The target is the BRCT domain of DNA ligase from Wolinella succinogenes. Its site is a mostly helical surface where a patch of leucines lies beside a row of negatively charged glutamates.

Target sequence: PQDSPIAGKSFVITGTLSAPREHFVELLTSLGAKVVSSVSKKSDFLLYGESAGSKLEKARELGVRCVNEEELGEILES

The starting design is a 69-residue minibinder: MSEEELRRLSRRALRTALMIILAAMGASRAAIEAVKSGEMSDEEIIRQLLRRLKDYPWVRKWLERKLRQ

A model of the two together, with the target as the first chain:
């Protein structure tokens, strides 16, 4: 899956999403992305849901692109 | 959403919606790859969406927005 728009990109997942976290891990990894546990300056995306908390704040402070599920859909369609 | 509405959407939007649903369901990597690769026909994609969209209202809402574009 190296030809997807997220191939080679890293994601942090936080908050409550519409499905269990592992289902989004499977989606992202099937499309060539990596899922990591901590947000850093090297993180490409933060996928956030409800009650995302401090990881969302840290991601915004570090300039990491924060996306919700709708925005992820737009990225995957591109 | 009706079958007629789904047929008016782009193939890319339909594939994206189904991939999201399959991932949310915990489908195998092989099933998700079949949708991504284009091995699954447009008719099968639409049939799967008709069966599943009732359980994924945020995906249905996203598709409805795409339909208006």
């Amino acid at each position: 899956p190296q030809d997807s728009p997220i191939a080679g990109k890293s994601f942090v997942i936080t908050g409550t999403l519409s499905a269990p976290r592992e289902h989004f891990v499977e989606l992202l990894t099937s499309l060539g992305a990596k899922v990591v546990s901590s947000v850093s300056k090297k993180s490409d995306f933060l996928l956030y849901g409800e009650s995302a908390g401090s990881k969302l704040e840290k991601a915004r402070e570090l300039g990491v692109r924060c996306v919700n599920e709708e925005e992820l859909g737009e990225i995957l369609e591109s | 959403m009706s079958e007629e509405e789904l047929r008016r959407l782009s193939r890319r939007a339909l594939r994206t919606a189904l991939m999201i649903i399959l991932a949310a369901m915990g489908a195998s990597r092989a099933a998700i790859e079949a949708v991504k690769s284009g091995e699954m026909s447009d008719e099968e994609i639409i049939r799967q969406l008709l069966r599943r969209l009732k359980d994924y209202p945020w995906v249905r809402k996203w598709l409805e927005r795409k339909l208006r574009q």

Every structure and outcome here reflects a computed view of the interface, and none comes from a laboratory measurement. Each round edits the running best, which at first is the starting design.

What does Arg12→Tyr, in the binder's second helix, do? It comes out behind in the prediction. Arg12 lies against target Glu77 and hydrogen-bonds to the backbone of that residue and Ser78. The variant cannot be placed reliably, but a rigid, neutral ring probably suits this acidic end of the target less than flexible, positive arginine.

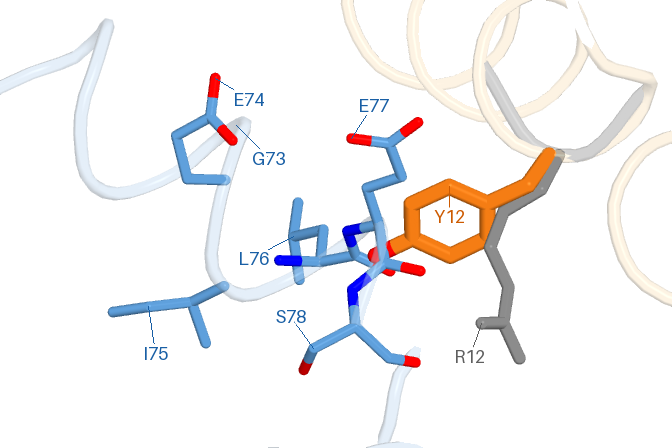
Arg12→Tyr is overlaid on the earlier pose near target Glu77 and Ser78, with the old side chain gray, the new one orange and target residues blue. Here and below, any dashes link polar atoms that lie close in one sampled model; the description keeps to bonds found in a majority of the models.

How does Glu33→Met + Trp62→Tyr fare? The prediction is about level, and the pair is not kept. Binder position 33, in the third helix, only grazes target Ser30, and as methionine also Leu31. In the fifth helix, Trp62 covers target Gly73, Glu74 and Glu77 and hydrogen-bonds to Glu74. The smaller tyrosine still rests on Gly73 but bonds to Glu77 instead.

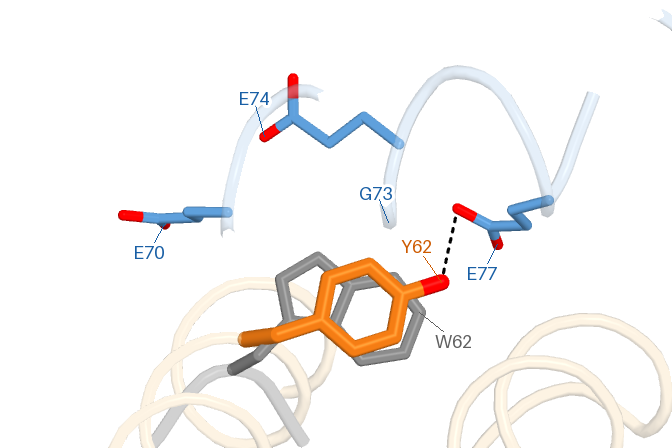
Trp62→Tyr is shown with target Glu70, Gly73, Glu74 and Glu77.

What follows from Ser10→Phe + Arg12→Ile? The modelled interface deteriorates, leaving no dependable pose. Binder Ser10, in a loop, only brushes target Glu77, while isoleucine cannot supply the side-chain hydrogen bonds of Arg12. That loss is a plausible cause, though the two edits are not separated.

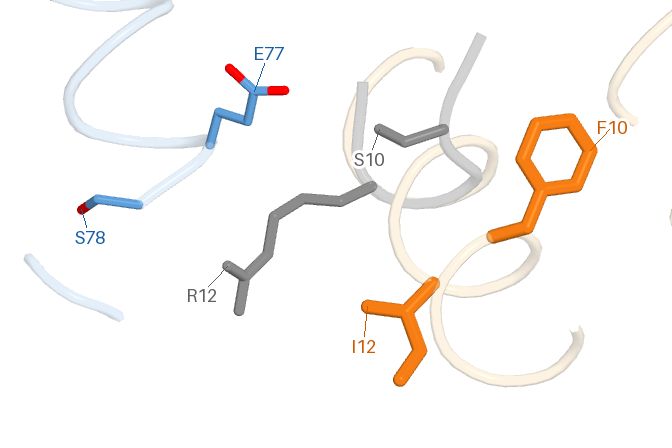
Ser10→Phe + Arg12→Ile is overlaid on the earlier pose beside target Glu77 and Ser78.

And Ile20→Tyr, further along the second helix? It is expected to hurt. Ile20 makes light contact with target Gly73 and Leu76. The variant's placement is uncertain, but a larger ring with a polar tip may fit poorly beside the leucine patch.

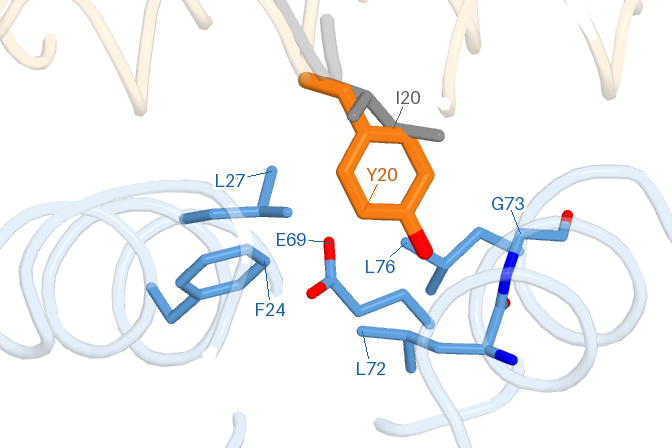
Ile20→Tyr appears among target Leu27, Leu72, Gly73 and Leu76.

Where does Glu33→Asp + Lys66→Gln leave the design? The pair is expected to reduce affinity. Binder Glu33 is peripheral, whereas Lys66, in the fifth helix, forms salt bridges with target Glu74 and Glu77. Neutral glutamine cannot pair charges, which makes it the likelier cause, although no clear pose emerges and neither edit is tested alone.

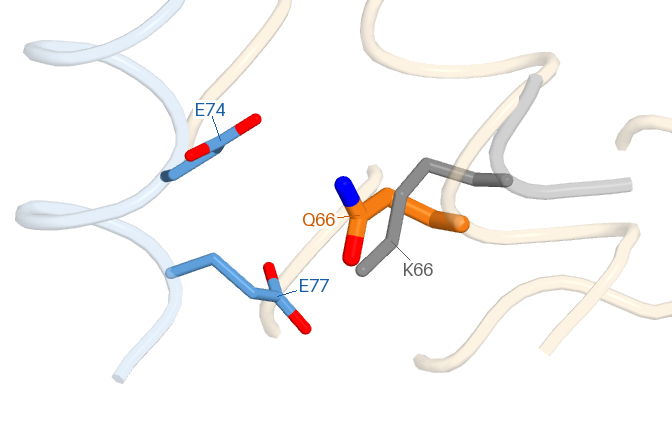
Lys66→Gln is drawn with target Glu74 and Glu77.

What happens with Ala23→Val in the second helix? The prediction is essentially unchanged, so alanine stays. Binder Ala23 sits against target Leu27, and valine offers more hydrophobic surface with no evident gain. Its own contacts are too uncertain to explain why.

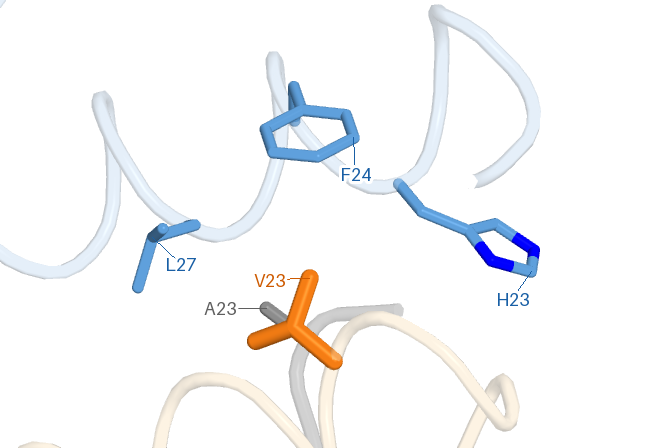
Ala23→Val is shown beside target His23, Phe24 and Leu27.

How about Trp62→Tyr by itself? This edit comes out behind in the prediction, without a settled pose. Tryptophan's broad ring probably covers the exposed helix surface at target Gly73 better, while also bonding to Glu74. The earlier level result hints that binder Met33 compensates, but its faint contacts do not show how.

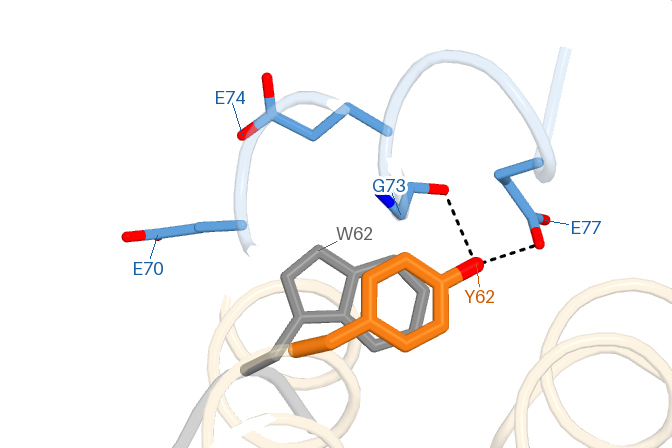
Trp62→Tyr appears with target Glu70, Gly73, Glu74 and Glu77.

What comes of Thr16→Val in the second helix? The modelled interface improves, and this variant becomes the running best. Thr16 rests on target Leu76 and Glu77; valine keeps both and adds Gly73. It has nearly the same shape, with a methyl replacing the hydroxyl, which probably suits the nonpolar surface of leucine and glycine. Elsewhere, binder Arg29 now meets target Glu26 and Thr29, and binder Lys66 settles against target Glu77.

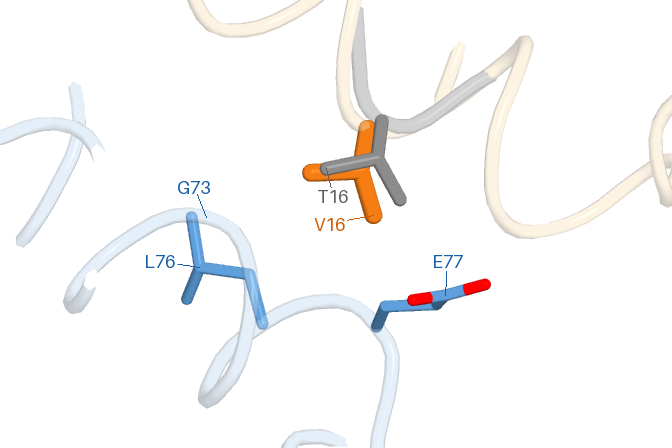
Thr16→Val is shown with target Gly73, Leu76 and Glu77.

With Val16 in place, what does Lys66→Asn do? It is expected to reduce affinity sharply. Short, neutral asparagine cannot reproduce lysine's salt bridges to target Glu74 and Glu77. The variant has no trustworthy pose, but this lone edit supports the inference that charge, reach or both matter here.

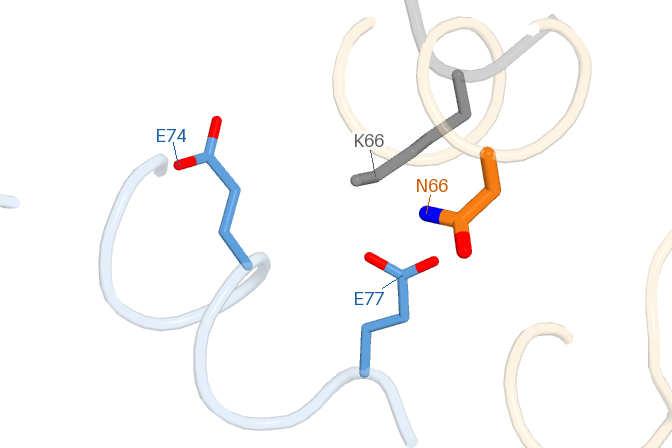
Lys66→Asn is drawn beside target Glu74 and Glu77.

How does the fifth helix take Lys61→Gln + Trp62→Asn? The design falls far behind in the prediction, and its placement is unresolved. Binder Lys61 has no consistent target contact at this stage, whereas Trp62 spreads over target Gly73, Glu74 and Glu77. Losing that ring probably matters most, although the glutamine may contribute.

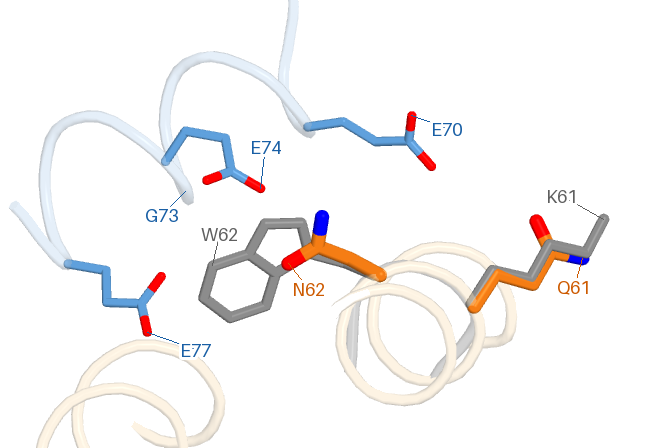
Lys61→Gln + Trp62→Asn is overlaid on the earlier pose near target Glu70, Gly73, Glu74 and Glu77.

What about Gly26→Thr + Ile32→Trp? Together they are expected to hurt badly. Binder Gly26, in a loop, skims target His23, and binder Ile32, in the third helix, leans on target Leu27. Threonine could strain the loop, or tryptophan could crowd the leucine. With both changed and no firm pose, either remains possible.

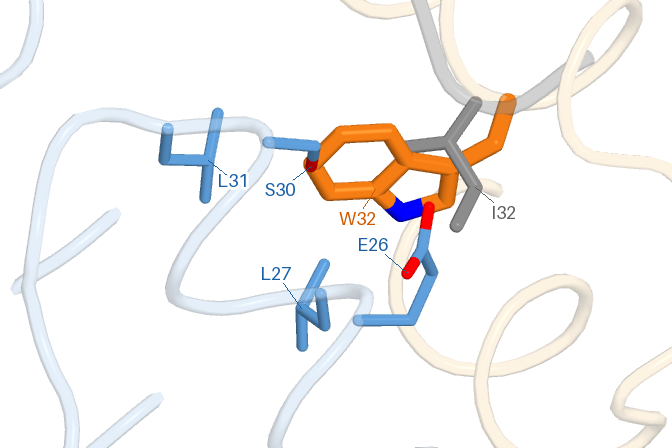
Ile32→Trp is overlaid on the earlier pose by target Glu26, Leu27, Ser30 and Leu31.

What is the effect of Ser10→Tyr + Lys66→His? The modelled interface deteriorates greatly, and the new contacts cannot be read. Histidine is shorter than lysine and mostly uncharged, so it is unlikely to preserve the salt bridges to target Glu74 and Glu77. That fits the other Lys66 replacements, though tyrosine in the binder's loop may add a cost.

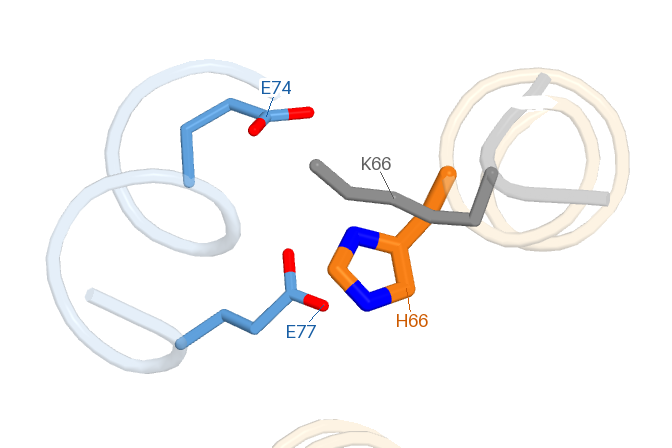
Lys66→His is overlaid on the earlier pose beside target Glu74 and Glu77.

Which way does Arg12→Ser move the prediction? It comes out behind. Serine hydrogen-bonds to target Glu77, but arginine's packing there and its bond to Ser78 are gone, and the binder shifts. Binder Ile20 gains target Leu27, and binder Trp58 gains target Ala19 and Phe24. Meanwhile, binder Val16 leaves target Gly73, and the binder backbone at Ala23 and Ala24 loses its hydrogen bonds to target His23. Arginine thus seems to help position the whole binder.

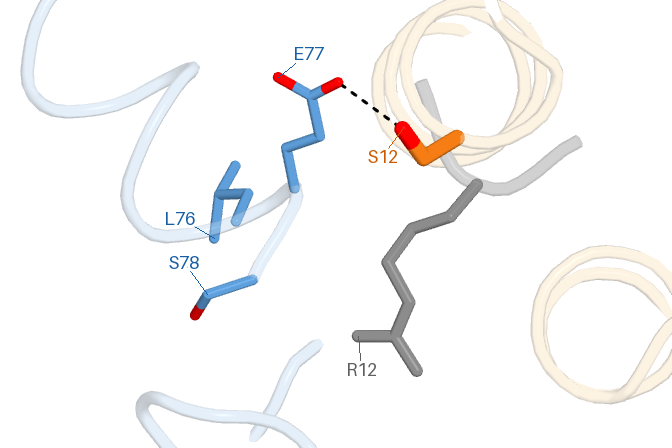
Arg12→Ser is shown with target Leu76, Glu77 and Ser78.

And Arg12→His + Ala23→Ser? This pair is expected to reduce affinity greatly, and yields no reliable arrangement. Histidine lacks arginine's reach toward the backbone of target Glu77 and Ser78, while serine puts a hydroxyl where alanine meets the nonpolar target Leu27. Either change could contribute.

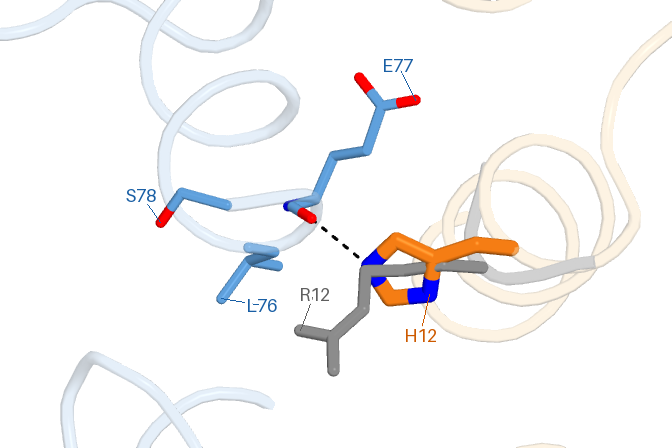
Arg12→His appears beside target Leu76, Glu77 and Ser78.

What does Met19→Phe bring to the second helix? The modelled interface deteriorates severely. Met19 only grazes target Leu27 and Leu31, and the variant's pose is unclear, so contacts alone do not explain the size of the drop. Perhaps flexible methionine fits a space that a rigid ring cannot.

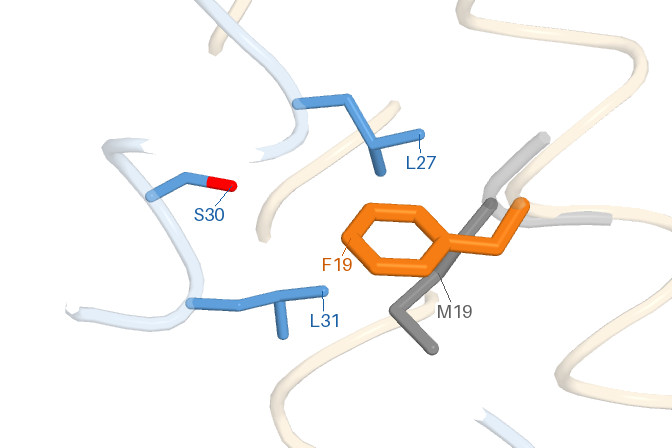
Met19→Phe is drawn with target Leu27, Ser30 and Leu31.

How does Ser37→Asn + Trp58→Ala turn out? It comes out far ahead in the prediction and becomes the running best. Binder position 37, in the third helix, has no lasting target contact before or after. Trp58, in the fifth, lies against target Ser18 and Glu69 and hydrogen-bonds to the latter, whereas alanine sits against Glu69 and Glu70. Binder Met19, Ile20 and Lys61 gain packing with target Leu31, Leu72 and Glu70, respectively. Binder Lys66 loses its packing against target Glu77 but keeps its salt bridges. Removing the bulky ring may let the binder seat more closely, although neither edit is tested alone.

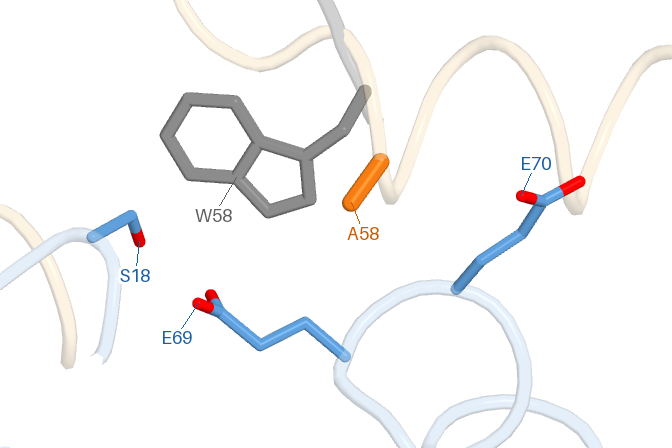
Trp58→Ala is shown with target Ser18, Glu69 and Glu70.

The best design overall carries Thr16→Val + Ser37→Asn + Trp58→Ala. It finishes far ahead of the start in the prediction, with a confidently modelled interface.

Final sequence: MSEEELRRLSRRALRVALMIILAAMGASRAAIEAVKNGEMSDEEIIRQLLRRLKDYPAVRKWLERKLRQ

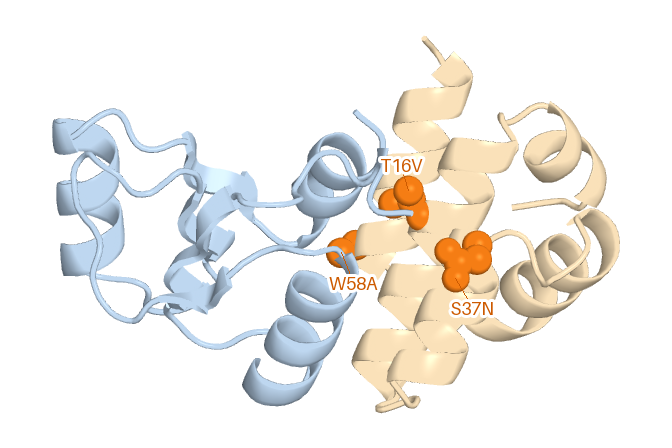
The final complex shows the target in pale blue and the binder in pale orange, with side chains that differ from the start as orange spheres.

What, then, does this target want from a binder? Over its leucine patch, the predictions favor nonaromatic hydrophobic side chains: binder Val16 and Ile20 against target Leu76, binder Ala23 and Ile32 against target Leu27, and binder Met19 against target Leu31. Nearby, the binder backbone at Ala23 and Ala24 hydrogen-bonds to target His23, and binder Arg29 pairs with target Glu26.

Along the target's acidic stretch from Glu70 to Glu77, they favor long, positive side chains at binder positions 12 and 66 and a broad tryptophan at 62. Binder Arg65 adds a salt bridge to target Glu70, though no round tests it. A small residue at binder position 58 is favored, at least alongside Asn37.

On the binder, the predictions argue against replacing Arg12, neutralizing Lys66, shrinking Trp62, or placing aromatic rings at positions 19 and 20, and possibly 32.